# Substitutions in a minibinder against RimI

The target is ribosomal protein S18 acetylase RimI from Saccharopolyspora.

Target sequence: MRSDLVLRPAAGSDASGMAEVWLRSFTAALPTVRRAHTDDEVRSWFAHVVVPHSECWVAEESGELLGLLVLDGPELDQLYLDPPHRGRGLGDQLVDLAKRRRPDGLELWTFQVNEPARRFYERHGFTAVEHTDGHRNEEREPDVRYVWRP

Starting binder, 91 residues: MVRYYIFYVGEYNKYVEALIEEFFRHREEIWALADEFRRRKEAMEALRIPYDDFEIVLAYDPEDDRVYLRAYSEDGRLLGRLTLYGRRGRV

This is the structural model for those sequences.
Amino acid sequence: MRSDLVLRPAAGSDASGMAEVWLRSFTAALPTVRRAHTDDEVRSWFAHVVVPHSECWVAEESGELLGLLVLDGPELDQLYLDPPHRGRGLGDQLVDLAKRRRPDGLELWTFQVNEPARRFYERHGFTAVEHTDGHRNEEREPDVRYVWRP
Amino acid sequence: MVRYYIFYVGEYNKYVEALIEEFFRHREEIWALADEFRRRKEAMEALRIPYDDFEIVLAYDPEDDRVYLRAYSEDGRLLGRLTLYGRRGRV
């Protein structure tokens, strides 16, 4: 029986499900990073800022959102997988999609403590170009800039 | 130039909606002003956008080193606020 996994553009009705994937994924991946905003503020952010003003994609299977991708110009702004669905190659598919949508290149930030994400992006041809102390980000957590060029 | 993103706190209302729209309409100018504020490191306001019964102002607060886009009533009451952050990864 064939998988019904679909990568598709997000609609406004996806904002709530995307926020929940984000919240679960952030908590699982970044237990030591203190968030600056409440869960409800994140939900509102997806509904009123992210989805209306960015190019958003979701991975969906059987009506369930498994992952999300947010692009804003050359920025890979967000890429998160729902924790139970990691290890299925969904991250690879979402990064490949991001590269197809931005064939001239991509840039992103990730936290320095997020070693799995850093290995993932390096495996996909991203190169670290700047390390910061994080003073300008929401969490005030050290981050690193990655760049991919085709 | 730093690519800033926005967050707001509190209820979504017409003032927050206007703040978000003006941020995206003036995005590159707002990014440039945010960088200038942080270089000068003193309390400043710029980019005043009038509406019928409120105005939107870009402001820098040196105490927390943050840039805000704020909506004020005619009598100076804060009606809504966005915080601008440097774009940092959540990937």

All structures and effects on binding described here are computational predictions, not measurements.

## 1. G10R

Binder G10, in a loop, only grazes target E41. Bearing the G10R substitution, the binder is predicted to bind less strongly, so the starting sequence remains the working design.

The arginine forms a salt bridge with E41, but binder V9 loses contact with that residue, and binder Y5 and R90 lose their polar links to target E138. The new charge pair may not repay the disturbance, and the loop may need glycine's flexibility.

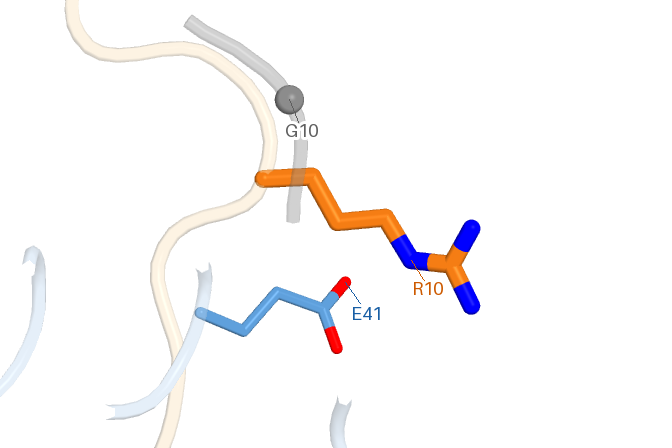
G10R beside target E41, with the old residue in gray, the new side chain in orange and target residues in blue. Dashes in these pictures mark polar contacts in a single prediction; the text follows the consensus of the predictions, so the two can differ.

## 2. I6Y

Binder I6, in the first strand, rests against target V49 and makes a backbone hydrogen bond to target W45. Flagging I6Y: it is expected to bind far more loosely than the working design, and is dropped.

Tyrosine still reaches V49, but the bond to W45 disappears, as do the contacts of binder Y5 with target E138 and binder I20 with V49. A large ring replacing a compact, branched side chain likely pushes the strand out of position.

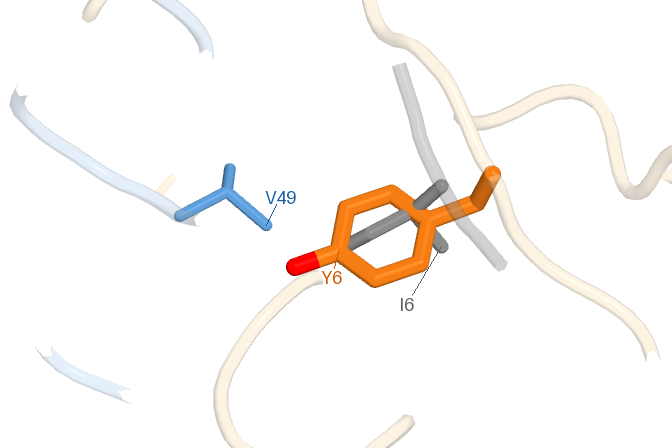
I6Y with target V49.

## 3. Y12F

Binder Y12, a loop residue, lies against target H48. As for Y12F, the binder is expected to bind about as well as before, and Y12 stays.

Phenylalanine keeps the H48 contact. The two side chains differ only by a hydroxyl, so the ring appears sufficient here.

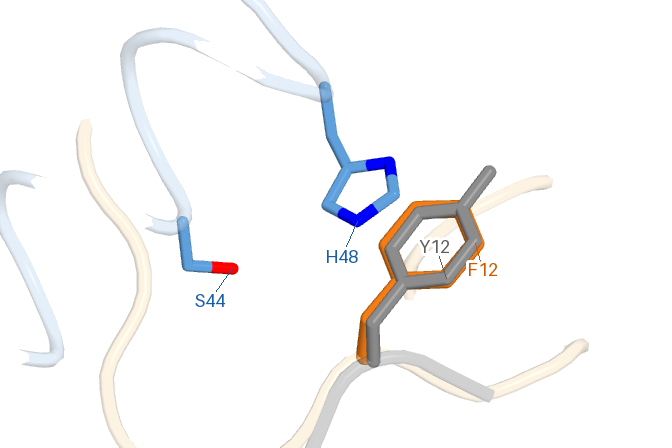
Y12F with target S44 and H48.

## 4. R38H

Binder R38, in the first helix, leans on target R136, bringing like charges together. The R38H substitution enhances predicted affinity, and this mutant becomes the working design.

Histidine still touches R136 but is mostly uncharged at neutral pH, which plausibly relieves repulsion. Binder R66 and G86 also gain hydrogen bonds to the backbone of the same target loop, at R136 and N137 respectively.

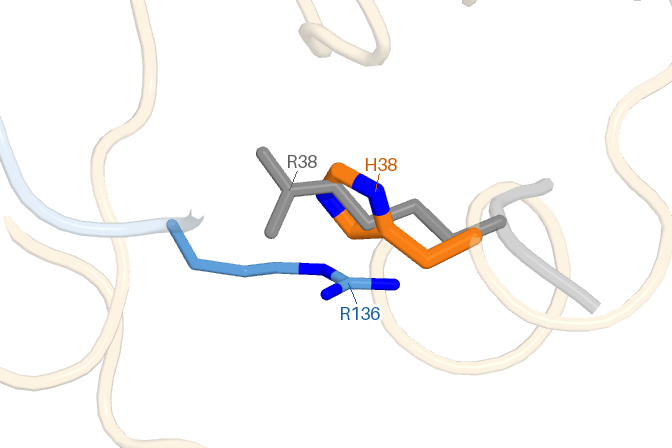
R38H beside target R136.

## 5. F7W

Binder F7, in the first strand, sits among target H37, E41, V42, W45 and E138. With the F7W substitution, the binder binds with unchanged predicted strength, and the working design keeps F7.

Tryptophan adds a hydrogen bond to E138 but gives up E41, while binder Y85 loses its hydrogen bond to H37. The site seems to accommodate the larger ring, with gains and losses roughly cancelling.

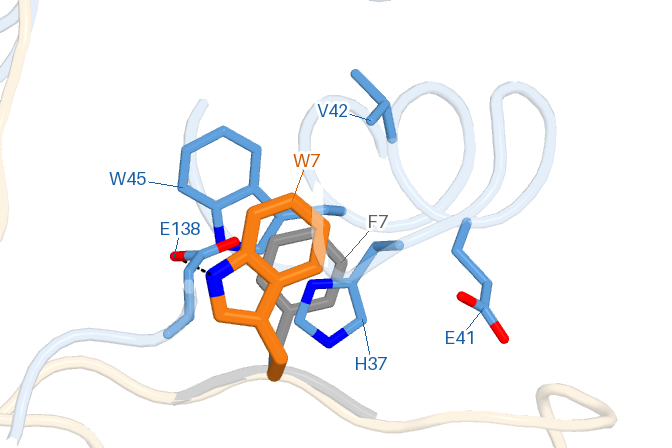
F7W among target H37, E41, V42, W45 and E138.

## 6. G86A

Binder G86, in the C-terminal loop, makes backbone-to-backbone hydrogen bonds with target R136 and N137. The G86A mutant is indistinguishable from the working design in computed affinity, and is not kept.

Alanine retains the bond to R136 and adds packing against it, but loses the bond to N137. There appears to be room for a methyl group, though no net benefit.

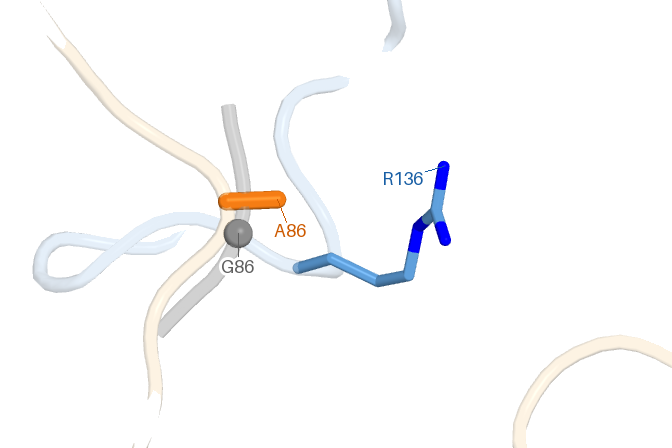
G86A next to target R136.

## 7. G89T

Binder G89, in the same loop, lies at the edge of contact with target W109, T110, F111 and D143. As for G89T, the binder ends up binding about as well in the prediction, so G89 remains.

Threonine only brushes target D77, Q78, W109 and T110. Neither residue has a firm partner, which may explain the indifference.

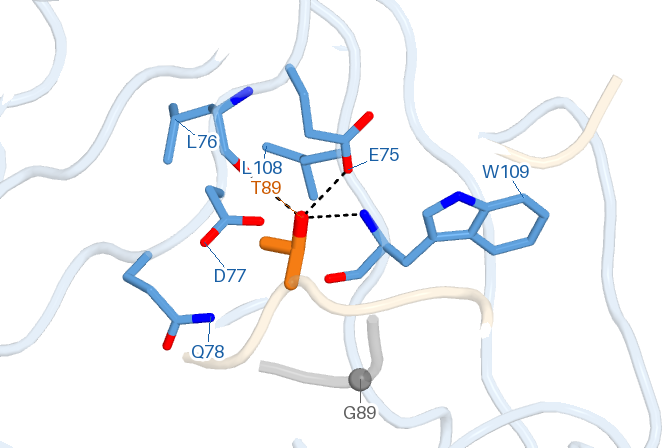
G89T near target E75, L76, D77, Q78, L108 and W109, with the old binder superimposed on the new pose.

## 8. Y5M

Binder Y5, in the first strand, hydrogen-bonds to target E138. The Y5M substitution reduces computed affinity and is discarded.

Methionine has no hydroxyl to offer the carboxylate and merely skims target W45 and D77. Binder R87 also loses its contacts with target E130 and T132. Losing the polar link to E138 without a replacement is a likely contributor.

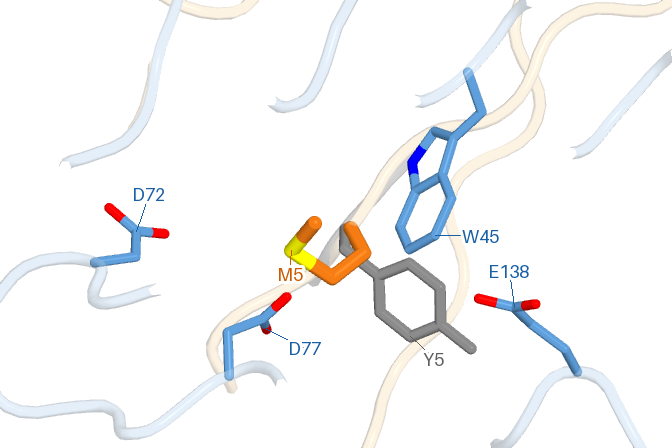
Y5M with target W45, D72, D77 and E138.

## 9. R27H

Binder R27, in the first helix, forms a salt bridge with target D72. Bearing R27H, the binder is modelled to bind with unchanged strength, and the working design retains R27.

Histidine makes no lasting contact with the target. The salt bridge thus seems dispensable, perhaps because water competes well for both charges.

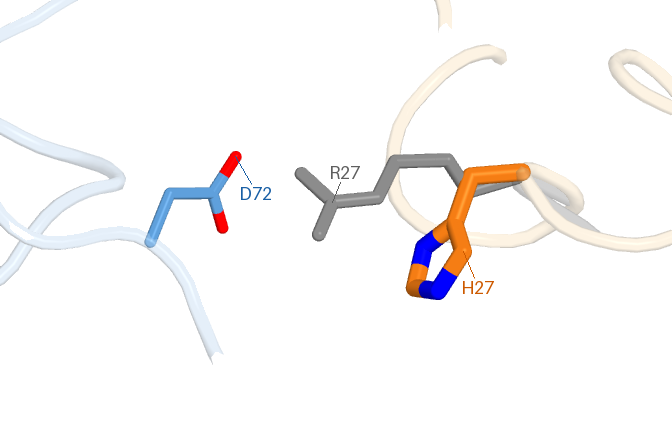
R27H near target D72.

## 10. R87S

Binder R87, in the C-terminal loop, lies against target W109 and T132 and forms a salt bridge with target E130. Flagging R87S: it is predicted to bind more tightly, and it joins R38H in the working design.

Serine gives up E130 and T132, keeps W109 and hydrogen-bonds to target D143. Elsewhere, binder Y5 gains packing against target E138 and binder R66 bonds to the backbone of target H135, although binder Y85 and G86 lose hydrogen bonds. A short hydroxyl side chain paired with D143 may seat the loop better than a long, flexible arginine.

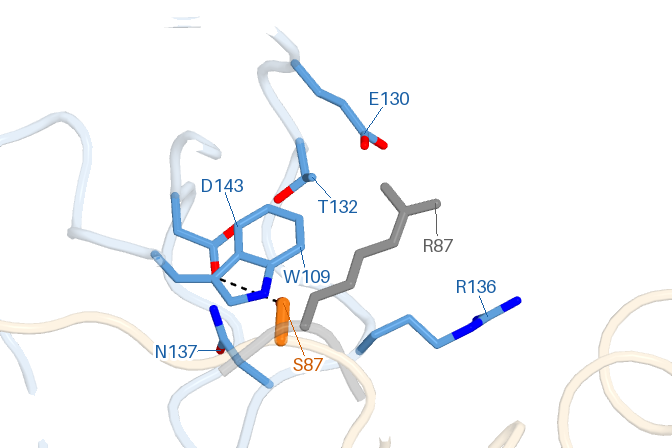
R87S with target W109, E130, T132, R136, N137 and D143.

## 11. Y8D

Binder Y8, just past the first strand, hydrogen-bonds to target S44 and nestles against S44 and V49. As for Y8D, the binder is predicted to end up binding worse, so Y8 stays.

Aspartate keeps a hydrogen bond to S44 but loses the packing, and binder V9 parts from target E41. A short, charged side chain probably cannot replace the ring's nonpolar surface against V49.

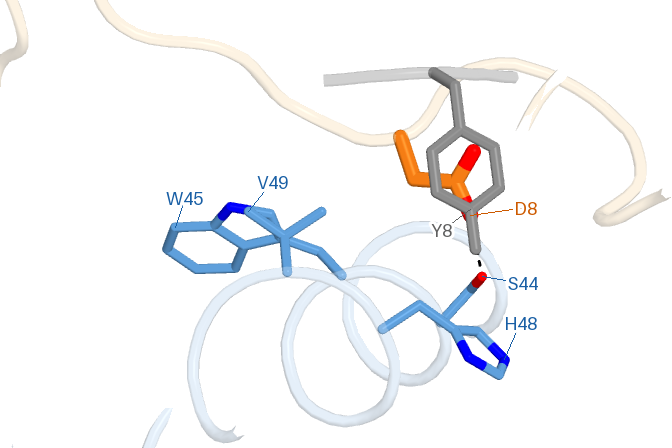
Y8D with target S44, W45, H48 and V49.

## 12. V91Q

V91, the binder's last residue, touches target A29, L30 and Y80. The V91Q substitution is neutral with respect to predicted affinity and is not carried forward.

Glutamine makes only glancing contacts, including target Q78, Y80, W109 and Y121. Chain ends are often mobile, so the valine's packing may be worth little.

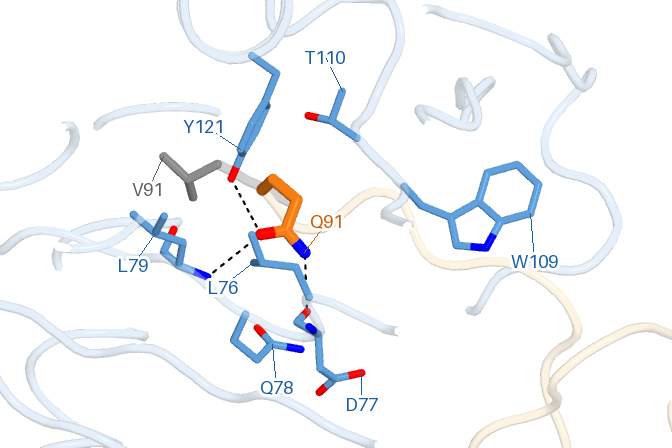
V91Q near target L76, D77, Q78, L79, W109, T110 and Y121.

## 13. Y8F

Binder Y8 again starts against target S44 and V49, with a hydrogen bond to S44. Carrying Y8F, the binder is expected to bind with unchanged strength, and the working design is left as it is.

Phenylalanine loses the hydrogen bond but covers target S44, H48 and V49. Aspartate kept the bond without the packing and fared worse, so the ring looks like the useful part of this tyrosine.

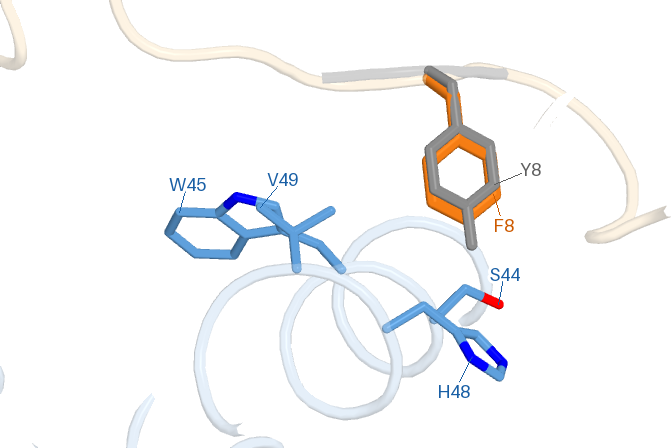
Y8F with target S44, W45, H48 and V49.

## 14. R88M

Binder R88, in the C-terminal loop, rests on target W45. The R88M mutant roughly matches the working design in predicted affinity, and is set aside.

Methionine also rests on W45. Its flexible, nonpolar chain presumably stands in for the aliphatic stem of arginine, suggesting that the charge is not essential.

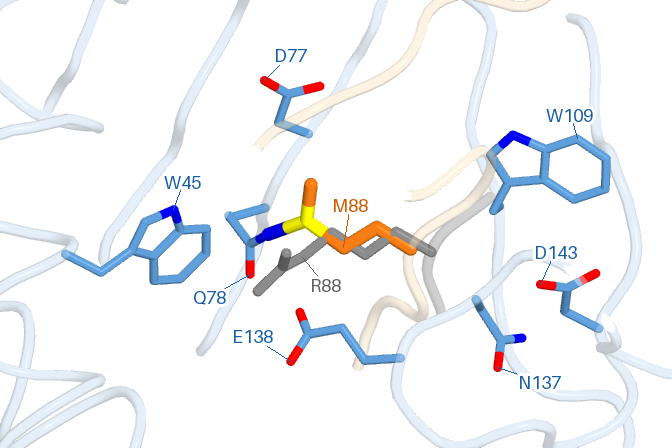
R88M with target W45, D77, Q78, W109, N137, E138 and D143.

## 15. R66Y

Binder R66, in the fourth strand, hydrogen-bonds to the backbone of target H135, R136 and N137, but sits near the like charge of target R140. As for R66Y, modelled binding ends up about where it was, and R66 is retained.

Tyrosine lies against R136 and R140 and hydrogen-bonds to R140 and the N137 backbone. Meanwhile, binder Y5 switches its hydrogen bond from target E138 to E75. Relief from repulsion may be offset by the lost bonds to the H135 and R136 backbone.

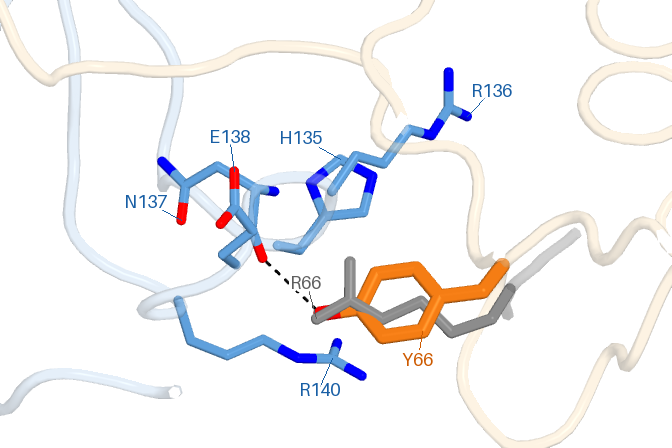
R66Y with target H135, R136, N137, E138 and R140.

## 16. S87L

Binder S87 touches target W109 and hydrogen-bonds to target D143. The S87L substitution sharply reduces predicted affinity, so serine stays.

Leucine contacts W109 and T132, as arginine did, but cannot bond to D143. Binder D65 also loses its salt bridge with target R136. Serine outperforms both larger residues, suggesting that small size and a polar partner for D143 matter more than added packing.

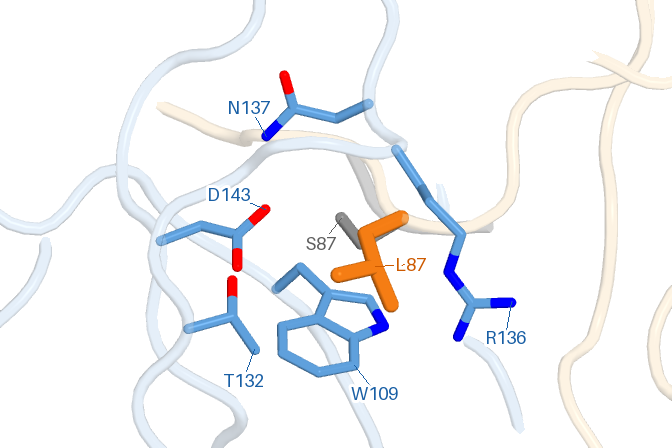
S87L with target W109, T132, R136, N137 and D143.

## 17. F7H

Binder F7 is still surrounded by target H37, E41, V42, W45 and E138. Bearing the F7H substitution, the binder is predicted to bind more strongly, and this mutant becomes the working design.

Histidine keeps H37, E41 and W45 while releasing V42 and E138, and binder Y8 gains a hydrogen bond to the backbone of target S44. That bond also appears in neutral mutants, so the contacts do not fully explain the gain. With tryptophan no better than phenylalanine, a smaller, more polar ring may simply suit this partly charged site.

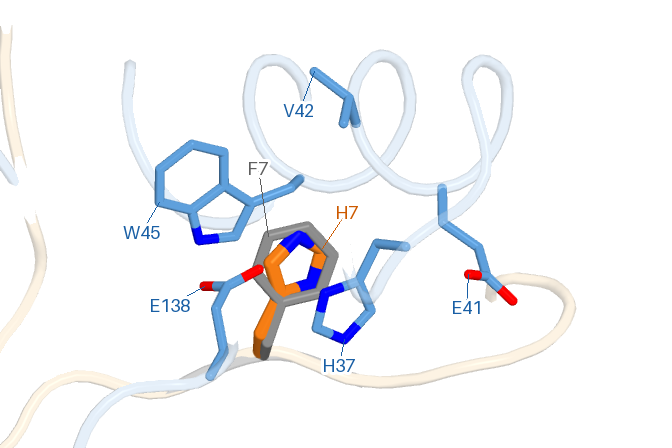
F7H among target H37, E41, V42, W45 and E138.

## What RimI wants from a binder

The best design carries F7H, R38H and R87S. It is predicted to bind far better than the starting sequence, and its interface is modelled with confidence.

Final binder: MVRYYIHYVGEYNKYVEALIEEFFRHREEIWALADEFHRRKEAMEALRIPYDDFEIVLAYDPEDDRVYLRAYSEDGRLLGRLTLYGSRGRV

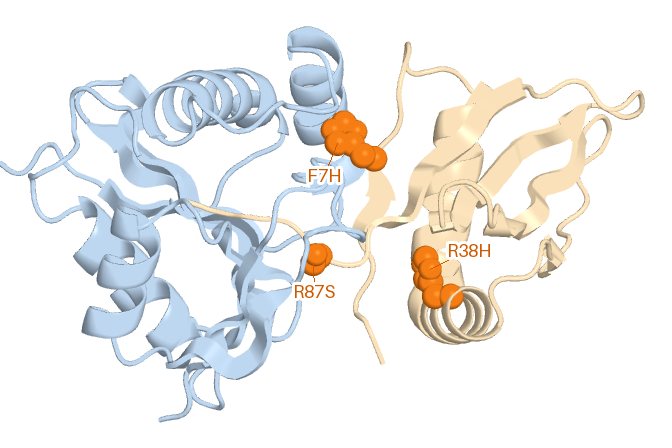
The final complex, with the target in pale blue, the binder in pale orange and the side chains that differ from the start as orange spheres.

Binder positions 5 to 8 carry much of the interface, meeting target E138 and the helical surface from E41 to V49. The predictions favor a hydrogen-bond donor such as tyrosine at 5, compact isoleucine at 6, histidine over larger rings at 7, and an aromatic ring at 8, with or without a hydroxyl. Glycine is preferred to arginine at 10.

Around the target loop from H135 to R140, the predictions favor histidine over arginine at binder position 38, facing target R136. Binder position 66 accepts arginine or tyrosine, both of which bond to that loop's backbone. Nearby, binder position 87 does best with a small polar serine that pairs with target D143. Binder positions 12, 27, 86, 88, 89 and 91 each tolerate the substitution tried.

The predictions chiefly warn against a bulky ring at binder position 6 and leucine at 87, followed by methionine at 5, aspartate at 8 and arginine at 10. Salt bridges alone are a poor guide to predicted affinity here: gaining one at 10 accompanies a decline, losing one at 27 changes little, and giving one up at 87 accompanies an improvement.